The target is a MerR family transcriptional regulator from Actinomycetes, possibly just one domain of it.

Target sequence: MPDAANFDDVDYPTYTTGQVARMLTVQQAFLRSLDAADIITPQRSPGGHRRYSRRQVTLIVRLREQLDEGHTLAAAVRITDLQDQLEQAHTEISRLRNQPRQ

Starting nanobody, numbered sequentially rather than by an antibody scheme: QVQLVESGGALVQPGGSLRLSCAASGFTSKILIVRWYRQAPGKEREWVAGMYVRSGKTSYEDSVKGRFTISRDDARNTVYLQMNSLKPEDTAVYYCNVISRYDYWGQGTQVTVSS

A model of the two together, with the target as the first chain:
Amino acid sequence: MPDAANFDDVDYPTYTTGQVARMLTVQQAFLRSLDAADIITPQRSPGGHRRYSRRQVTLIVRLREQLDEGHTLAAAVRITDLQDQLEQAHTEISRLRNQPRQ
Amino acid sequence: QVQLVESGGALVQPGGSLRLSCAASGFTSKILIVRWYRQAPGKEREWVAGMYVRSGKTSYEDSVKGRFTISRDDARNTVYLQMNSLKPEDTAVYYCNVISRYDYWGQGTQVTVSS
């Protein structure tokens, strides 16, 4: 059995460029352009082949959703970042509201 | 709390059919893509099928194309995998996967195809 700890690590480099392209129905050239722009930079195998993590695949899906809504790539990157900041803020608000009063 | 619960795994004969279900609950962010993966003993977990929620566009691994169909019931927030013409090579634990802000995984359901 392959090591289950590698799968549980969301940052473990798992998927080839071809696998991601197939799973997400995107062009390999699109994936390479994200790498070239330093937006999503996968690790490289010893043979030099790109290996994407589960976290990176999730971000590609989120970026594509924004692109499909008609945003530029630059706007998609900013929107996903703002979504993350908003979620962090909501989580912090919930944490503060559940603190015992002193 | 996000939960994905798969069901429907069973022992079936080659050529048989089986329908897997994945009940999704507790999501606070928009679900973007739903997927099925499988893992046979001693092998890496592999992607089987996916569906974009907004467009309904589906995709399949070549070895299952034409035999498996992914679908979704939006009202029940449930994902299905219809598996027809099952082969011994389809024997695996099948996992439901959902991507929203994060990727989420179910616990898996065992499918065994044996004569």
């Amino acid at each position: 059995m392959p090591d289950a700890a590698n799968f549980d690590d969301v940052d473990y480099p798992t998927y080839t460029t071809g696998q991601v392209a197939r799973m997400l129905t995107v062009q390999q050239a699109f994936l390479r352009s994200l790498d070239a722009a330093d937006i999503i930079t996968p690790q490289r195998s010893p043979g030099g082949h790109r290996r994407y993590s589960r976290r990176q695949v999730t971000l590609i899906v989120r970026l594509r959703e924004q692109l499909d809504e008609g945003h530029t790539l630059a706007a998609a990157v900013r929107i996903t970042d703002l979504q993350d900041q908003l979620e962090q803020a909501h989580t912090e608000i919930s944490r503060l509201r559940n603190q015992p009063r002193q | 709390q996000v939960q994905l619960v798969e069901s429907g795994g069973a022992l079936v004969q080659p050529g048989g059919s089986l329908r897997l279900s994945c009940a999704a609950s507790g999501f606070t962010s928009k679900i973007l893509i739903v997927r099925w993966y499988r893992q046979a003993p001693g092998k890496e977990r592999e992607w089987v099928a996916g569906m974009y929620v907004r467009s309904g566009k589906t995709s399949y691994e070549d070895s299952v194309k034409g035999r498996f169909t992914i679908s979704r019931d939006d009202a029940r927030n449930t994902v299905y995998l219809q598996m027809n013409s099952l082969k011994p090579e389809d024997t695996a634990v099948y996992y439901c996967n959902v991507i929203s802000r994060y990727d989420y995984w179910g616990q898996g359901t065992q499918v065994t195809v044996s004569s």

All structures and binding outcomes here are computed predictions, not measurements.

The first candidate makes the substitution I99->L in the binder's CDR3, where isoleucine packs against the target's T58 and V61. Is it predicted to bind better or worse than the starting design? Much worse, and it has no reliable pose. Leucine is just as large and hydrophobic but branches farther from the backbone, so this patch of helix probably selects for shape.

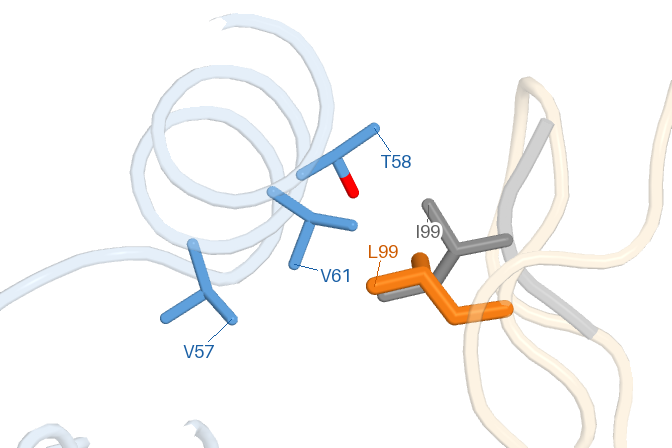
I99->L near target V57, T58 and V61, with the old side chain gray, the new one orange and the target blue. Only one of the repeated predictions is pictured each time, with dashes for its possible hydrogen bonds; a bond that most other predictions lack is treated as absent in the text.

The binder's Y52, in CDR2, packs on target L24 and R64 and hydrogen bonds to both, reaching L24 at its backbone. Would Y52->E together with I99->Y weaken predicted binding? Yes, sharply, leaving no trustworthy pose. Glutamate might pair with R64 but cannot replace the ring's packing, while tyrosine may crowd T58 and V61. Either could be responsible.

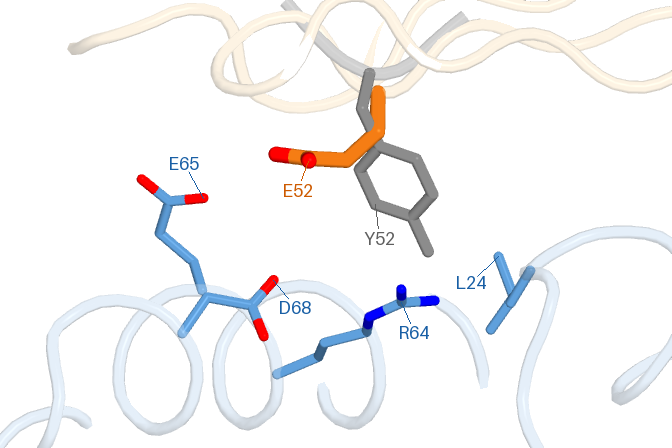
Y52->E laid onto the earlier pose, with target L24, R64, E65 and D68.

The binder's S59, also in CDR2, only grazes target R22, M23 and T25. Is S59->H a predicted upgrade or downgrade? A large downgrade, with no convincing placement on the target. A residue that makes little contact may still have little room, and the histidine ring is perhaps too bulky here.

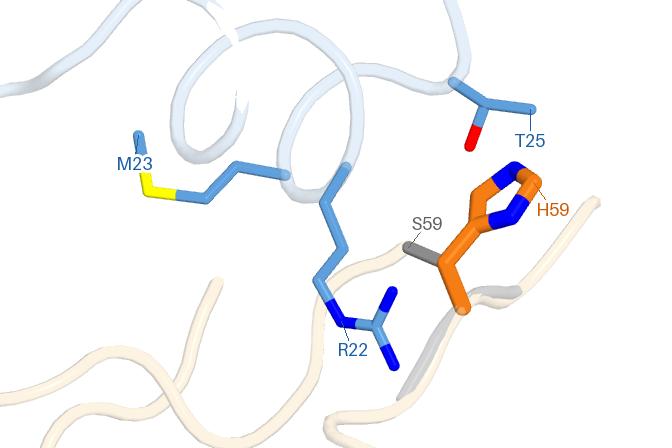
S59->H laid onto the earlier pose, with target R22, M23 and T25.

In CDR3, the binder's D103 packs against the target's R54 and forms a salt bridge with it. Should we expect Y52->T with D103->A to bind better or worse? Far worse, and the pose is uncertain. The candidate gives up an aromatic ring and a charge pair at once, so their separate costs are unknown.

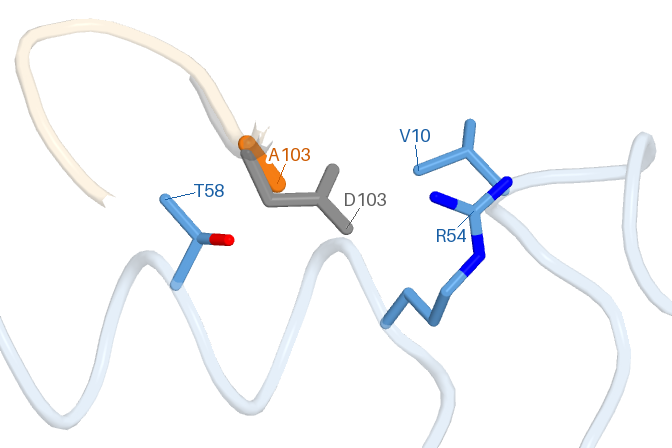
D103->A laid onto the earlier pose, with target V10, R54 and T58.

Another candidate combines Y52->E with S100->W, replacing a CDR3 serine that just brushes target T58 and R62. Would it be expected to bind less well? Yes, much less well, without a dependable pose. Tryptophan may not fit against the helix, though losing the tyrosine's contacts with L24 and R64 could be enough.

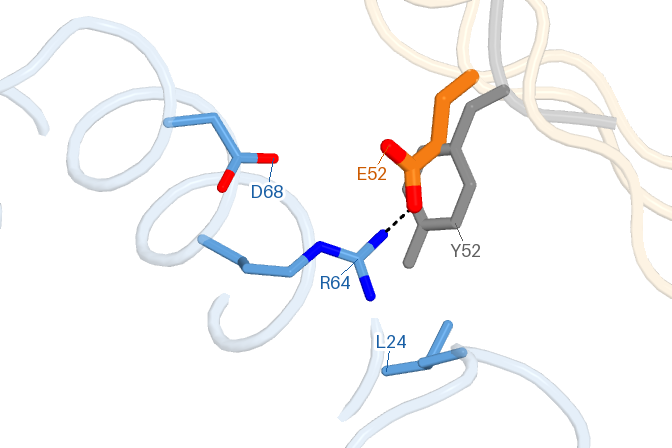
Y52->E with target L24, R64 and D68.

What about S59->I with D103->I, which puts hydrophobic side chains beside target M23 and in place of the salt bridge to target R54? The prediction is a steep downgrade, with no pose firm enough to read. Isoleucine cannot balance arginine's charge, and it may also be too large for the binder's position 59.

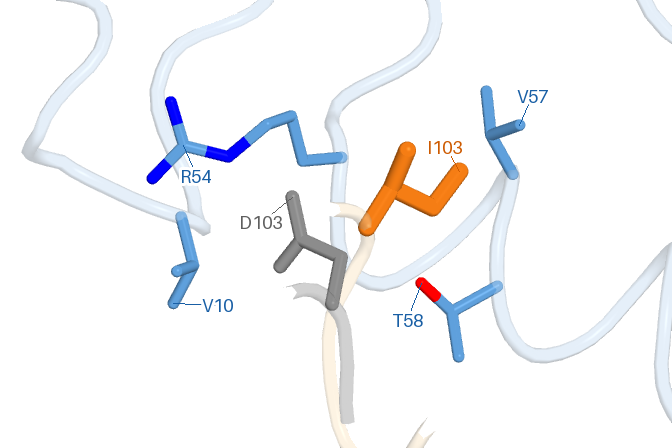
D103->I with target V10, R54, V57 and T58.

The binder's R101, in CDR3, packs on target D84 and E87 and salt bridges to D84, but sits near the like-charged R62. Does R101->T with Y52->Q raise or lower predicted binding? It lowers it, and the pose is unreliable. Any relief from repulsion seems outweighed by losing the salt bridge, the tyrosine's contacts or both.

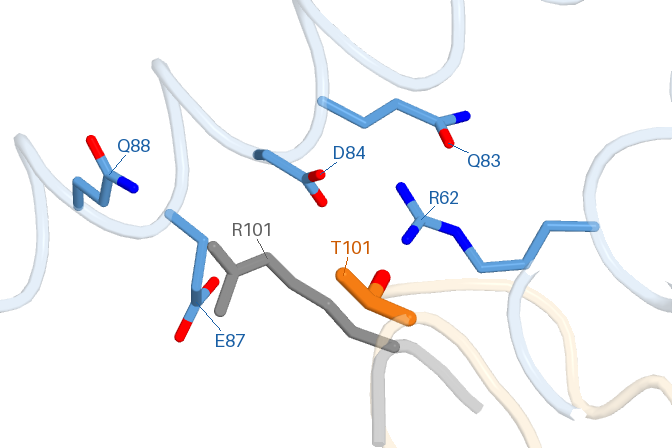
R101->T with target R62, Q83, D84, E87 and Q88.

In CDR1, the binder's L32 rests on target V61, R62 and E65. Would L32->Y, paired with S59->W beside target M23, hurt predicted binding? Yes, badly, and no clear pose emerges. Both substitutions add large rings, so crowding is plausible at either site. The starting design remains the best design so far.

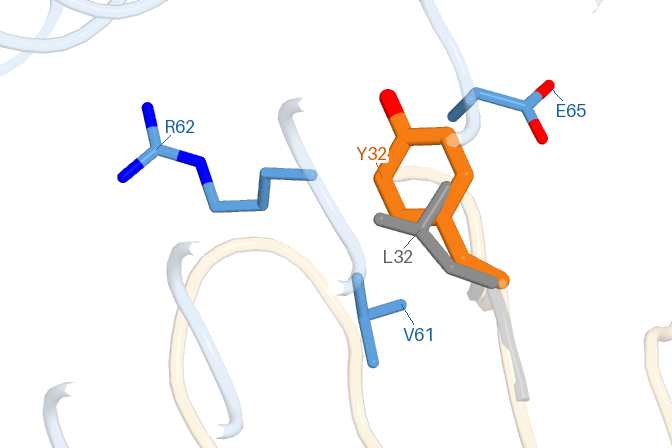
L32->Y laid onto the earlier pose, with target V61, R62 and E65.

Is D103->E alone, which lengthens the acid paired with target R54, an upgrade or a downgrade in the model? A large upgrade, and it becomes the best design so far. Glutamate keeps the salt bridge and packing, while the binder's W47 loses contact with target R22 and its W105 with target R54. The contacts don't explain the gain, though an extra methylene may let the charges meet more comfortably.

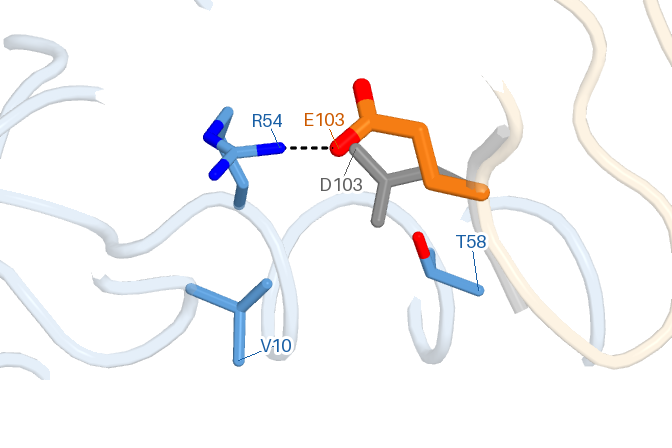
D103->E with target V10, R54 and T58.

Building on E103, a candidate adds S29->F in CDR1, where serine has no steady target contact, and K57->S in CDR2, where lysine packs on target T25. Is predicted binding better or worse? Better, and both substitutions are carried forward.

The binder's F29 now packs on target E87, while S57 makes no lasting contact. Its R101 switches salt bridge partners from target D84 to E87 and gains packing on Q83, and its E44 leaves target P2. The new packing may help, as may removing a lysine that started out near target R64, but neither substitution is tested alone.

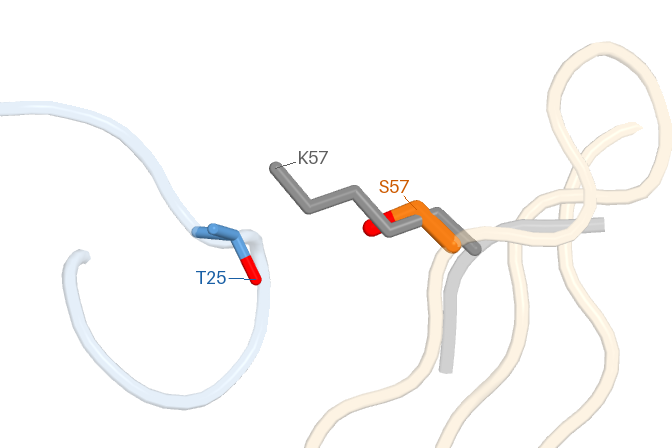
K57->S with target T25.

On this new background, would Y52->E with I99->T reduce predicted binding, given the old residues' contacts with target L24 and R64 and with T58 and V61? Yes, greatly, and the pose cannot be trusted. Threonine branches like isoleucine but is smaller and polar, so this candidate probably weakens packing at both sites.

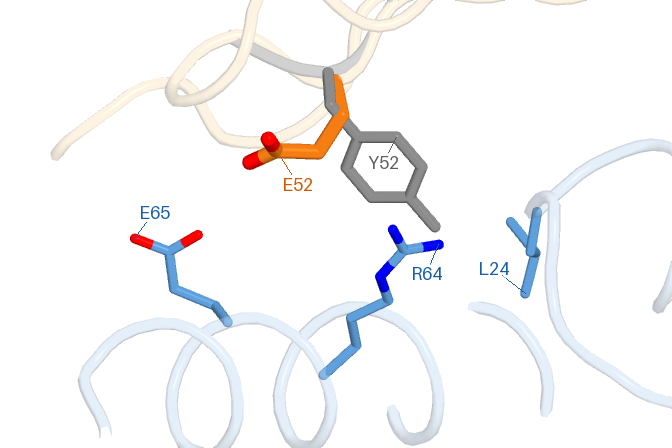
Y52->E laid onto the earlier pose, with target L24, R64 and E65.

The binder's K30, in CDR1, salt bridges to target E65 and E69, while its R101 packs on R62 and Q83 and pairs with E87. Is K30->G with R101->W a step up or down? A big step down in predicted binding.

Glycine holds no contact. Tryptophan packs on target Q83 and L86 and makes a backbone hydrogen bond with R62, and the binder's Y102 takes over from F29 against target E87. These additions apparently cannot repay the lost salt bridges.

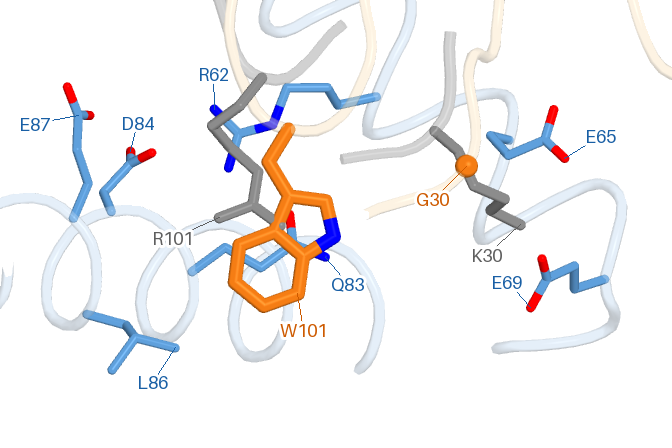
R101->W and K30->G with target R62, E65, E69, Q83, D84, L86 and E87.

Does R101->T by itself, removing the charge that lies near both target R62 and E87, make for better or worse predicted binding? Worse. Threonine packs on E87 and hydrogen bonds to it, but the pose shifts. The binder's F29 moves from E87 to Q83 and L86, its T28 reaches target H90, and its W47 leaves target M23. Arginine's reach or charge may help hold the binder in register.

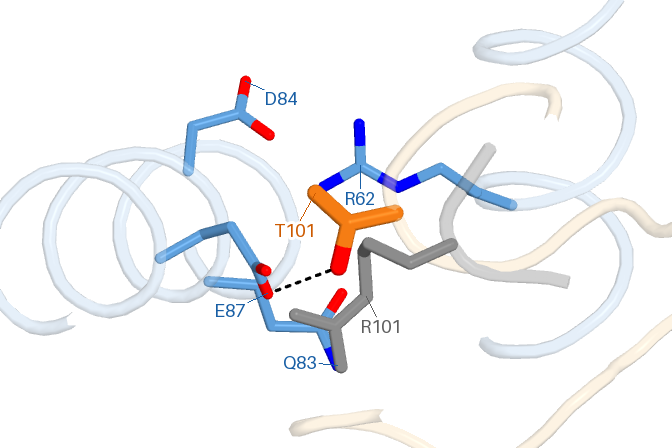
R101->T with target R62, Q83, D84 and E87.

The binder's I33, in CDR1, packs on target V61, and its Y102, in CDR3, only skims T58 and E87. Would I33->M with Y102->H be expected to bind less well? No, it is predicted to bind better, and becomes the best design so far.

Methionine keeps V61 and also reaches target L24, a good match for a long, flexible hydrophobic chain. Histidine packs on E87 and hydrogen bonds to it, while the binder's F29 and R101 lose their packing and salt bridge there, respectively. Either substitution could supply the gain.

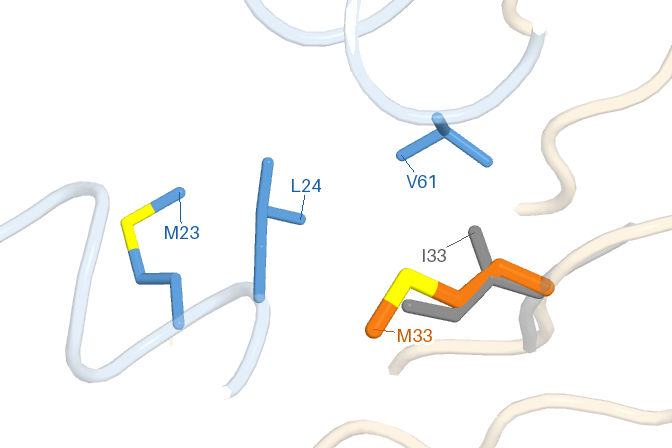
I33->M with target M23, L24 and V61.

Is it a predicted upgrade or downgrade to combine L32->Q, at the contact with target V61, R62 and E65, with H102->Y, which reverts the partner of target E87? A downgrade. Both new side chains make only glancing contact, and the hydrogen bond to E87 disappears. The binder's R54 gains a hydrogen bond to the backbone of target D68, but that seems too little to compensate.

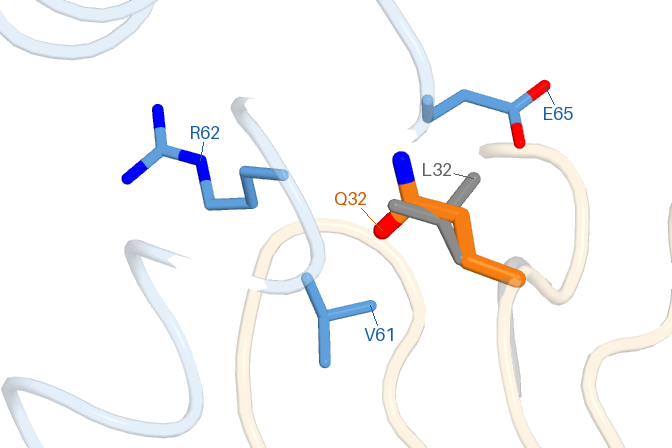
L32->Q with target V61, R62 and E65.

The binder's S57 lies lightly against target T25. Does S57->D improve or weaken predicted binding? Neither, it is about the same, so serine stays. Aspartate forms a salt bridge with target R64, but the binder's K65 comes close to the like-charged target R22. That repulsion, or the cost of stripping water from the new charge pair, may cancel the benefit.

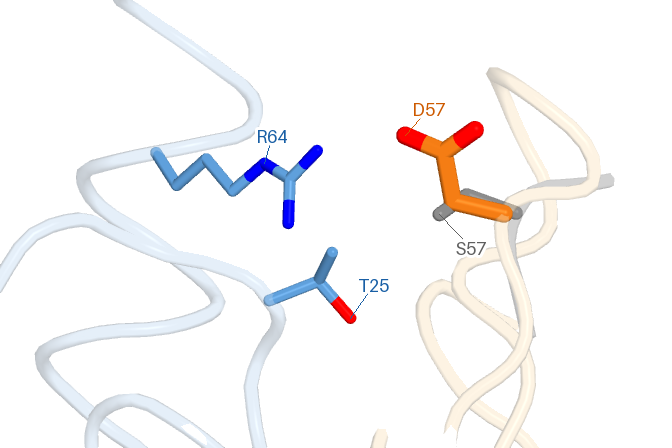
S57->D with target T25 and R64.

The best design overall carries S29->F, I33->M, K57->S, Y102->H and D103->E. It is predicted to bind far better than the starting design, with a confidently modelled interface.

Final sequence: QVQLVESGGALVQPGGSLRLSCAASGFTFKILMVRWYRQAPGKEREWVAGMYVRSGSTSYEDSVKGRFTISRDDARNTVYLQMNSLKPEDTAVYYCNVISRHEYWGQGTQVTVSS

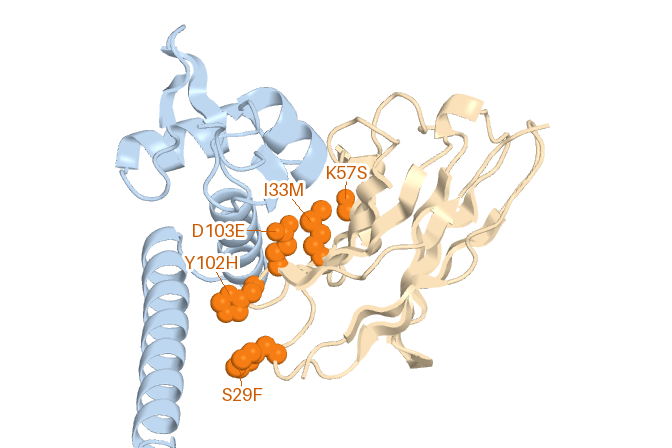
The final complex, with the target pale blue, the binder pale orange and side chains that differ from the start as orange spheres.

Against this target, the predictions favor closely fitted hydrophobic side chains around its L24, T58 and V61, supplied by the binder's L32, M33 and I99. Even leucine is a poor stand-in for I99. The binder's Y52 adds packing and hydrogen bonds at target L24 and R64, and every candidate replacing it fares worse, though always alongside another substitution. From the binder's framework, Y37, R45 and W105 cover target F7, and W47 covers M23.

Around this core, the predictions favor matched polar partners: the binder's K30 and R54 for target E65 and E69, glutamate rather than aspartate at 103 for target R54, and H102 for target E87. Arginine remains preferred at the binder's 101 despite the nearby target R62. Position 59 appears to need a small residue, and its serine ends up hydrogen bonded to the backbone of target M23. Avoid bulk there, avoid trading established salt bridges for hydrophobic contact, and don't assume that an extra charge pair will improve predicted binding.